Nanobody variants against a bacterial glutaredoxin

The target is a bacterial glutaredoxin, a small protein of thiol-disulfide exchange. Its site combines a helical surface, partly hydrophobic and partly charged, with neighbouring loops rich in asparagine.

Target sequence: MNKAIVYTSATCPYCVKAKRLLQMLNIEFEEINCDENFDEMCANLSQKYNQPCISTVPQIIINDNYVGGYDDLEHLYKTNELDRILN

Starting nanobody (VHH) sequence: QVQLVESGGALVQPGGSLRLSCAASGFTFGYSVFRWYRQAPGKEREWVAGIGLTNNNSKYEDSVKGRFTISRDDARNTVYLQMNSLKPEDTAVYYCAKVELGPDEDNIFYWGQGTQVTVSS

Computed backbone of the complex, before any changes:
Amino acid sequence: MNKAIVYTSATCPYCVKAKRLLQMLNIEFEEINCDENFDEMCANLSQKYNQPCISTVPQIIINDNYVGGYDDLEHLYKTNELDRILN
Amino acid sequence: QVQLVESGGALVQPGGSLRLSCAASGFTFGYSVFRWYRQAPGKEREWVAGIGLTNNNSKYEDSVKGRFTISRDDARNTVYLQMNSLKPEDTAVYYCAKVELGPDEDNIFYWGQGTQVTVSS
């Protein structure tokens, strides 16, 4: 089973777009709202995935692979590269 | 041009099984996601199951979970719906759909002609 995690905020148009694309692709995801701990989330994700400075939402993880934001997810979809991180 | 052709619909008794097929052509099958819908007489078309880019990306409407299985065979460019433990309420025309991301991130649907499934004693 493929699993995703989406880090979001309450008023985030790109978070909505990311969730819609994951839903279209039938990728199950857990949504983690970061409104009250945004800076902690960014620091933890940057360290865990060796990224230089995560500072935005959405942040998308698929099968423990760091994808990035909505534009990164869309790029993998449009270039037909998503299947490389799906089981 | 996108073509989807459903087959396998039949008259079956309650408790029976059917496998529907959706033969796809006119696009790159391996980069596409698919769904099955059904429409009973006098009702709106409703979603039944969906499959993403791999066989591990399937989802089901609650009333068919455990009874129906969607799958894809990329070598044959075909999507399947295995329907077990069929009930009279499963009676409908079943449609295969291809779904893609549109220009404004809206979904675009391409539909087949449908295949009739009738479950009655």

Numbering runs sequentially along each chain and follows no antibody scheme. Every structure and binding outcome here is computed, and nothing is measured.

In the starting model, the binder's Val33, Val99 and Asn107 gather around the target's helical Met24, whose backbone takes a hydrogen bond from binder Arg35. CDR2 meets the target at Asn2, Asn26, Leu86 and Asn87, while CDR3 reaches its Lys17 and Tyr77. Each design is made from and compared with the incumbent, the best design so far, which at first is the starting nanobody.

1. Problem: If I introduce I51Q/N57I, does predicted binding go down? Solution: Yes, it drops sharply. In the incumbent's CDR2, Ile51 only grazes target Asn26, while Asn57 hydrogen-bonds to target Asn2 and, through its backbone, to Asn26. The new design has no reliable pose. A polar residue at 51 may unsettle the loop, or a β-branched one may fit poorly at 57. Neither edit is kept.

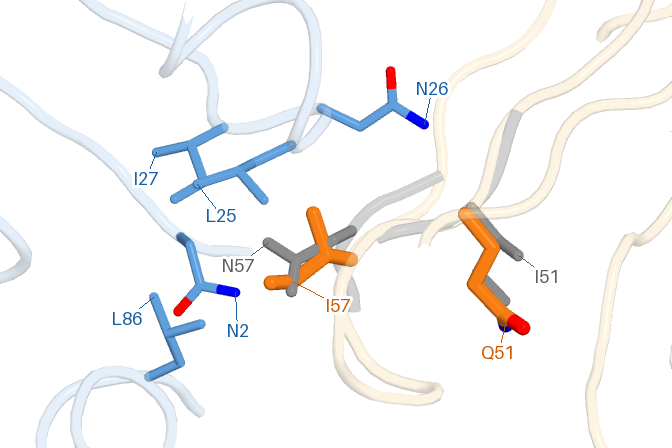
N57I and I51Q beside target Asn2, Asn26 and Leu86, with old side chains gray, new ones orange and target residues blue. The close-ups each come from a single predicted structure, whose polar contacts are dashed; the text follows the consensus of the predictions, so the two can differ.

2. Problem: Any predicted binding penalty from I51Y/E100N? Solution: Yes, a large one. Binder Ile51 hardly meets the target, and Glu100 in CDR3 only brushes target Met24 and Tyr77. Such slight contacts do not explain the loss, and the variant cannot be placed with confidence. The incumbent stays.

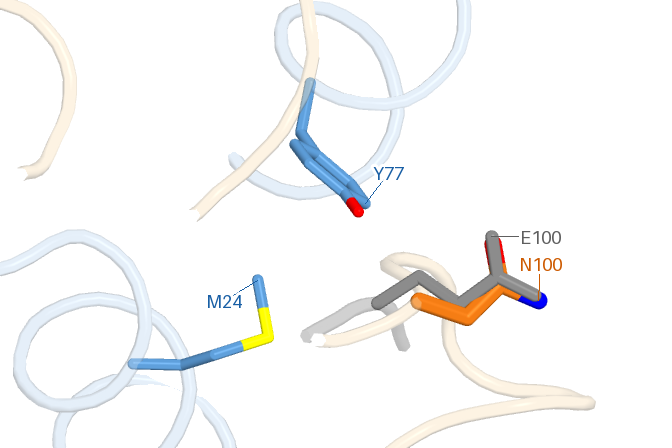
E100N, laid onto the incumbent's pose, near target Met24 and Tyr77.

3. Problem: Characterise the predicted binding outcome of R35S/E105Y. Solution: Severely impaired binding. In the incumbent, Arg35 of CDR1 bonds to the backbone of target Met24, and Glu105 of CDR3 forms a salt bridge with target Lys17, though it lies near the like charge of target Glu74. Serine is probably too short for the first bond, and tyrosine lacks the charge for the second. No dependable pose emerges, and both edits are dropped.

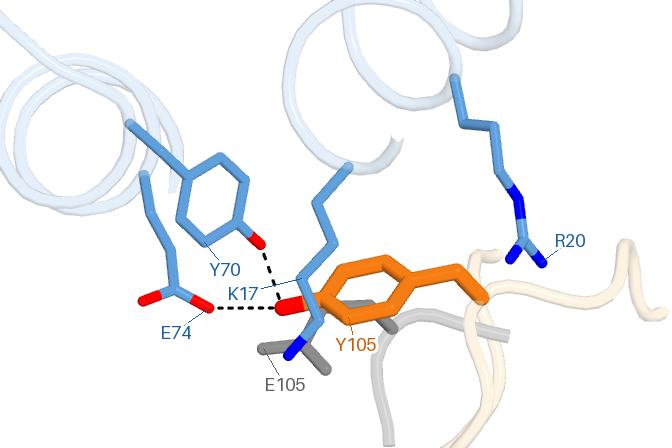
E105Y among target Lys17, Arg20, Tyr70 and Glu74.

4. Problem: So if I introduce R35S/K59T, does modelled binding go down? Solution: Yes, it drops. Binder Arg35 again gives up the side chain that reaches target Met24, and Lys59 in CDR2, which rests against target Asn26, is shortened too. Lost reach is a plausible cause at either position, but the new contacts are too uncertain to read. The incumbent stands.

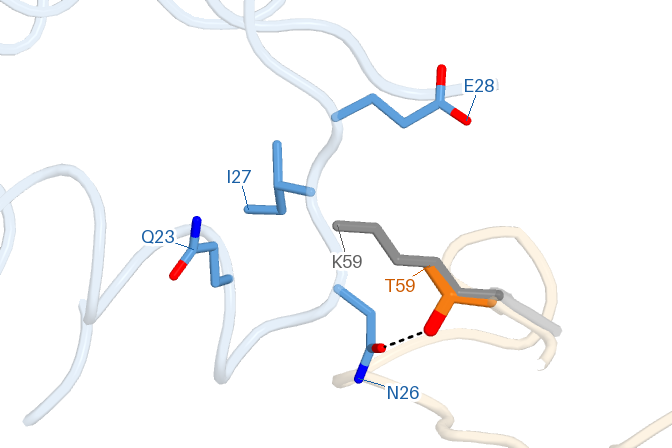
K59T beside target Gln23, Asn26, Ile27 and Glu28.

5. Problem: Any computed binding penalty from N57S/V99T? Solution: Yes, a heavy one. The incumbent's Asn57 bonds to target Asn2 and Asn26, and its Val99, in CDR3, lies against target Met24. Serine may fall short of its partners, while threonine keeps valine's shape but brings a hydroxyl to a hydrophobic contact. There is no trustworthy pose to test either idea, and the pair is discarded.

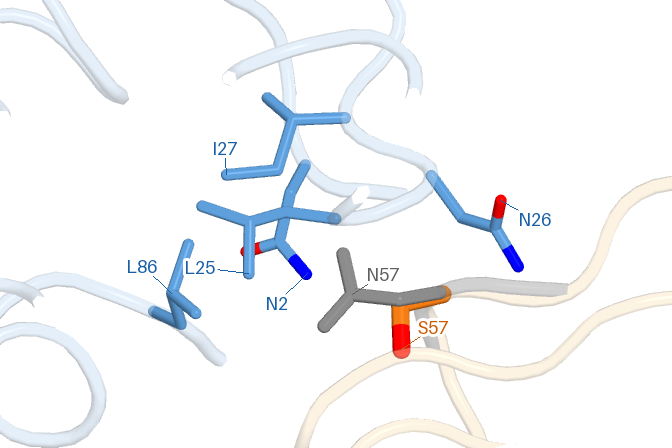
N57S, overlaid on the incumbent's pose, near target Asn2, Asn26 and Leu86.

6. Problem: Characterise the expected binding outcome of Y31K/I51P. Solution: Greatly impaired binding. Before the edits, Tyr31 in CDR1 leans on target Asn80 and binder Ile51 makes little contact; afterwards the binder's placement is unclear. Proline removes a backbone NH and restricts the chain, so it could distort the start of CDR2, though the lysine may also contribute. The incumbent remains.

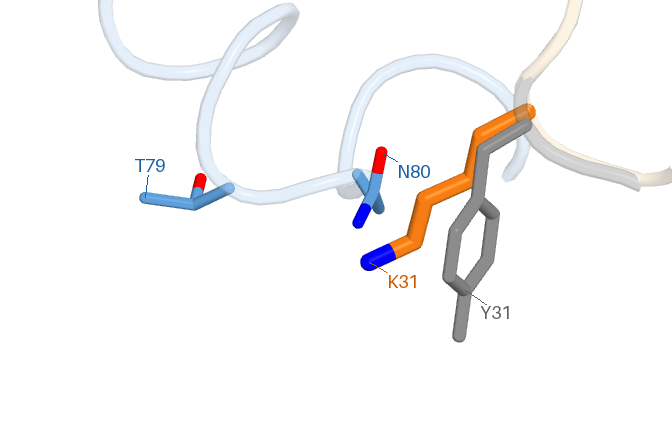
Y31K, set onto the incumbent's pose, beside target Thr79 and Asn80.

7. Problem: If I introduce Y31F/G50R, does predicted binding go down? Solution: Yes, it falls steeply. Phenylalanine retains the ring that meets target Asn80, so suspicion rests more on CDR2, where the backbone of binder Gly50 bonds to target Asn26. So close an approach may leave no room for arginine. With two edits and no settled pose, this remains an inference. Neither is carried forward.

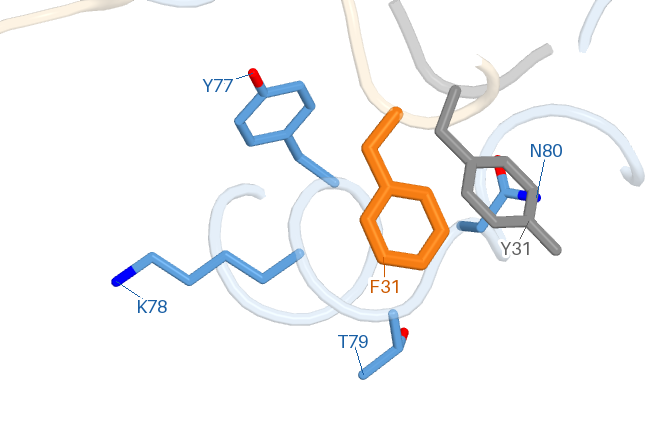
Y31F near target Tyr77, Lys78, Thr79 and Asn80.

8. Problem: Any modelled binding penalty from T54S/V99G? Solution: Yes, a severe one. Thr54 in CDR2 touches target Asn87 and bonds to its backbone, and binder Val99 covers part of target Met24. Serine keeps a hydroxyl, whereas glycine removes the hydrophobic side chain altogether and loosens the backbone, making it the likelier cause. The modelled complex is unreliable, and the incumbent holds.

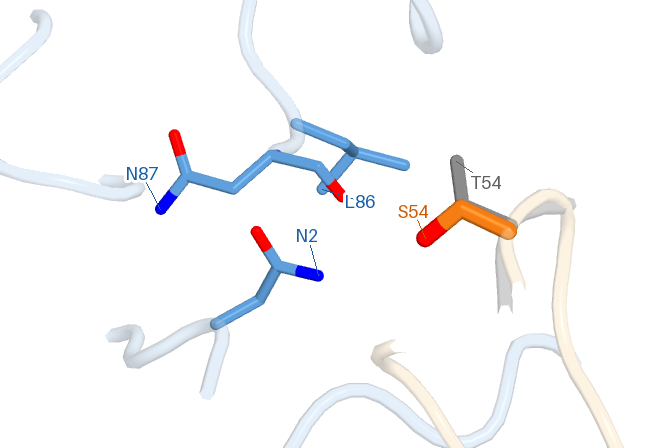
T54S, laid onto the incumbent's pose, near target Asn2, Leu86 and Asn87.

9. Problem: Characterise the predicted binding outcome of Y31S/L101F. Solution: Improved binding. Leu101 in CDR3 contacts only target Tyr77, but Phe101 spreads across target Lys17, Arg20, Leu21, Met24 and Tyr77. Binder Ser31 stays against target Asn80 and adds a hydrogen bond to it. Target Arg20 also gains hydrogen bonds with binder Asn107 and the backbones of binder Gly102 and Asp104, while binder Glu105 stops packing against target Lys17. The broad ring plausibly fills the space between the helices and settles CDR3, although neither edit is tested alone. This design becomes the incumbent.

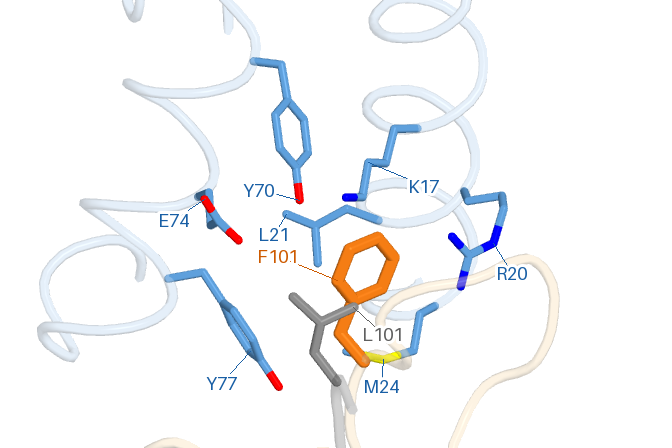
L101F among target Lys17, Arg20, Leu21, Met24 and Tyr77.

10. Problem: So if I introduce S58L/D104Q, does computed binding go down? Solution: Yes, by a wide margin. Ser58 in CDR2 scarcely reaches target Asn26, and Asp104 in CDR3 bonds to target Arg20 through its backbone. Glutamine could in principle keep that bond, but it removes a negative charge beside a basic patch, which may matter, as may the added bulk at 58. No credible pose results, so the incumbent is unchanged.

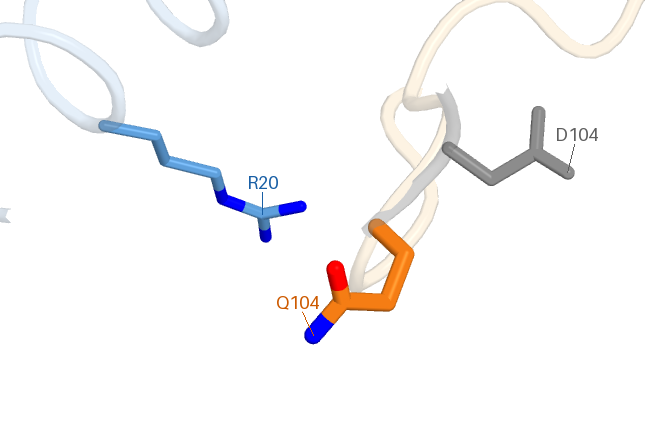
D104Q beside target Arg20.

11. Problem: Any predicted binding penalty from S31Y/N57L? Solution: None; it's a bonus. The incumbent's Asn57 bonds to the backbone of target Asn26. Leu57 bonds to that residue through its own backbone and nestles against target Asn2, Asn26, Ile27 and Leu86. The restored binder Tyr31 still touches target Asn80, without serine's hydrogen bond. The wider packing suggests that leucine suits a patch with hydrophobic side chains among its asparagines, though the gain belongs to the pair. Both edits enter the incumbent, which keeps Phe101.

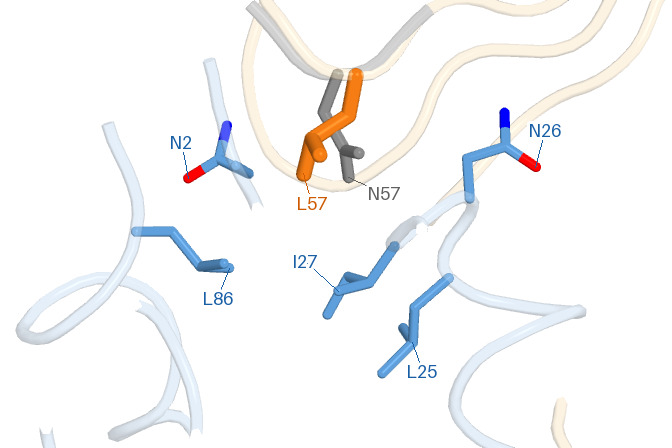
N57L among target Asn2, Leu25, Asn26, Ile27 and Leu86.

12. Problem: Characterise the modelled binding outcome of R35L/K59Q. Solution: Strongly impaired binding. Leucine's side chain cannot donate the hydrogen bond that binder Arg35 gives to the backbone of target Met24. Glutamine removes the charge of binder Lys59, which lies on target Asn26 near the acidic Glu28. Either loss could count, but the variant's pose is too doubtful to say. Both edits are set aside.

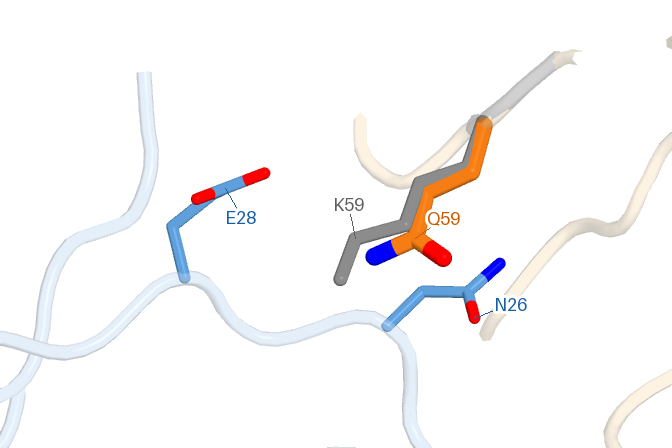
K59Q, overlaid on the incumbent's pose, beside target Asn26 and Glu28.

13. Problem: If I introduce R35F/N56R, does expected binding go down? Solution: Yes, it drops a long way. Phenylalanine offers bulk at binder position 35 but no donor for the backbone of target Met24. In CDR2, Asn56 touches target Asn87 and bonds to its backbone, a spacing that arginine may overshoot. The prediction finds no firm arrangement, and the incumbent stays.

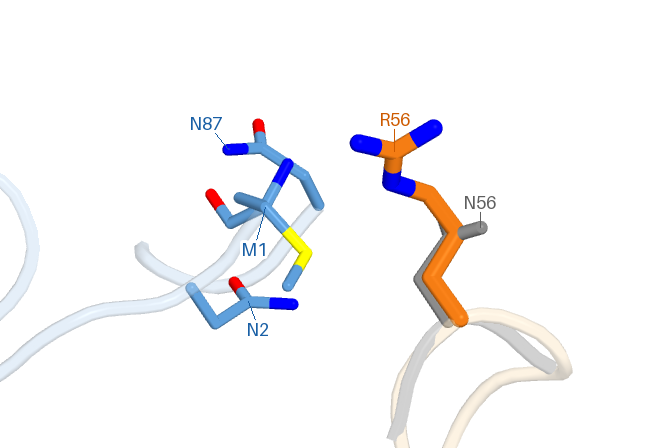
N56R, set onto the incumbent's pose, near target Met1, Asn2 and Asn87.

14. Problem: Any computed binding penalty from S58N/D104T? Solution: Yes, a large one. The incumbent's Ser58 skims target Asn26 and its Asp104 backbone bonds to target Arg20; the replacements cannot be located reliably. As in design 10, position 58 grows and position 104 loses its charge, so the same two explanations remain possible and inseparable. Neither edit is kept.

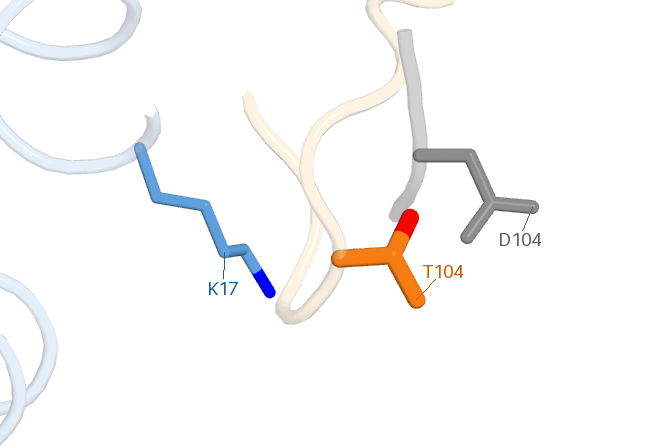
D104T, laid onto the incumbent's pose, beside target Lys17.

15. Problem: Characterise the predicted binding outcome of G102A/D106N. Solution: Badly impaired binding. Both positions lie in CDR3, where the Gly102 backbone bonds to target Arg20 and Asp106 only just meets it. A change in loop shape or the loss of negative charge near that arginine could be responsible, but without a convincing pose the contacts cannot decide. The incumbent stands.

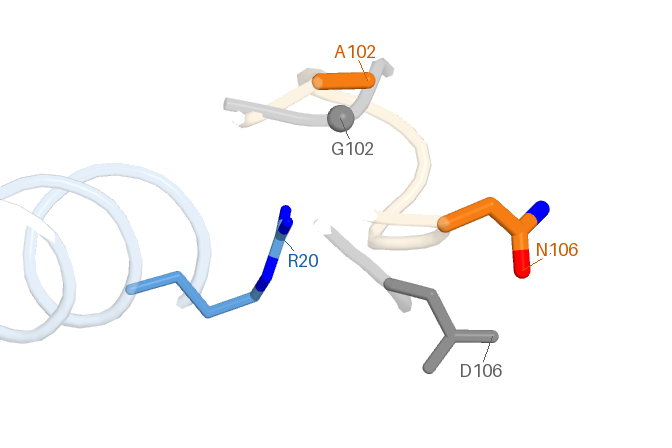
G102A and D106N, overlaid on the incumbent's pose, beside target Arg20.

16. Problem: So if I introduce G30K/G102Q, does predicted binding go down? Solution: No, it goes up. Position 30 in CDR1 has no steady target contact before or after, and binder Gln102 keeps glycine's backbone bond to target Arg20. Nearby, binder Pro103 gains a backbone bond to that arginine, and binder Asp104 gains a salt bridge with target Lys17. Packing is lost between binder Thr54 and Asn56 and target Asn87, and between binder Phe101 and target Tyr70. CDR3 may now sit better against the basic patch, though neither edit can be credited alone. Glycine is evidently dispensable at 102, so its loss alone is a poor explanation for design 15. Both edits join the incumbent.

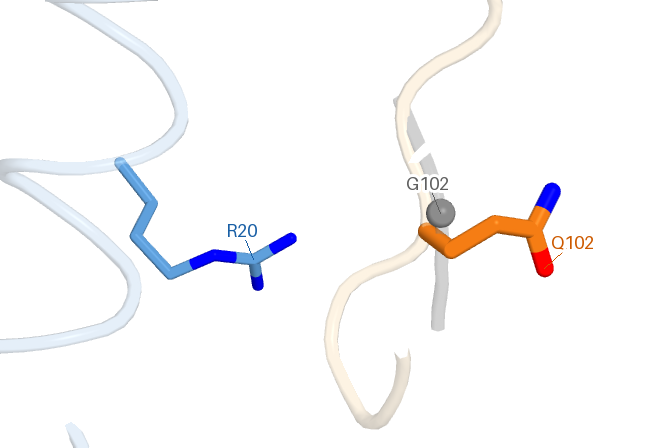
G102Q beside target Arg20.

17. Problem: Any modelled binding penalty from R35H/F101Y? Solution: Yes, a steep one. The incumbent's Arg35 bonds to target Asn26 and the Met24 backbone, whereas His35 makes no lasting contact. Binder Tyr101 keeps the ring's contacts with target Leu21 and Met24, trades Arg20 for Tyr77 and hydrogen-bonds to target Tyr70. Binder Thr54 and Asn56 regain their packing against target Asn87. The lost arginine bonds are the likelier cause, in line with every other design that replaces Arg35, although each carries a second edit. The incumbent is retained.

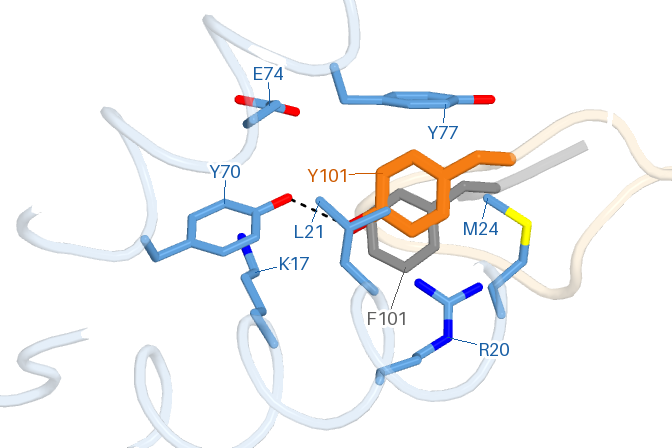
F101Y among target Arg20, Leu21, Met24, Tyr70 and Tyr77.

The best overall is design 16, which differs from the start by G30K/N57L/L101F/G102Q and is predicted to bind far better, with a confidently modelled interface.

Final sequence: QVQLVESGGALVQPGGSLRLSCAASGFTFKYSVFRWYRQAPGKEREWVAGIGLTNNLSKYEDSVKGRFTISRDDARNTVYLQMNSLKPEDTAVYYCAKVEFQPDEDNIFYWGQGTQVTVSS

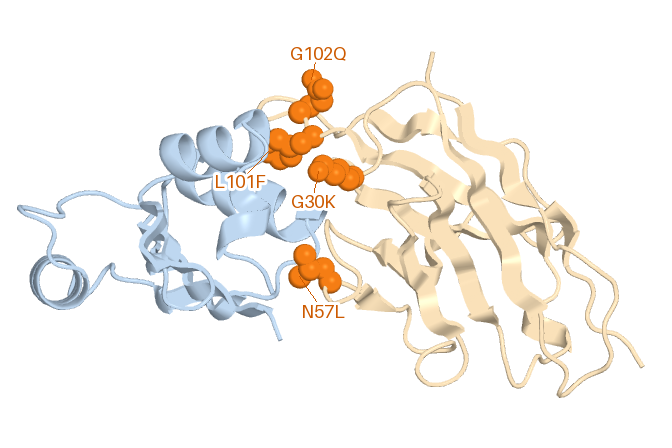
The whole final complex, with the target pale blue, the binder pale orange and the side chains that differ from the start as orange spheres.

On this target, the predictions favor hydrophobic cover for the helical surface around Leu21, Met24 and Leu25, supplied by binder Val33, Val99 and an aromatic Phe101. Beside it they favor a long hydrogen-bond donor, binder Arg35, reaching target Asn26 and the Met24 backbone.

In CDR2, they favor leucines at 53 and 57 against the patch around target Leu86, a small Gly50 close to target Asn26, Asn56 bonding to target Asn87, and Lys59 pairing with target Glu28. In CDR3, they favor a loop that offers its backbone and Asn107 to target Arg20 and an acidic Asp104 to target Lys17. Binder position 31 appears in improved designs as either tyrosine or serine, and positions 30 and 102 can carry long polar side chains.

The predictions disfavor designs that replace binder Arg35 or Ile51, enlarge Gly50 or Ser58, make Val99 smaller or polar, or strip acidic residues from CDR3. Because the edits all come in pairs, these cautions are inferences, best supported at Arg35, where the pattern recurs with several different partners.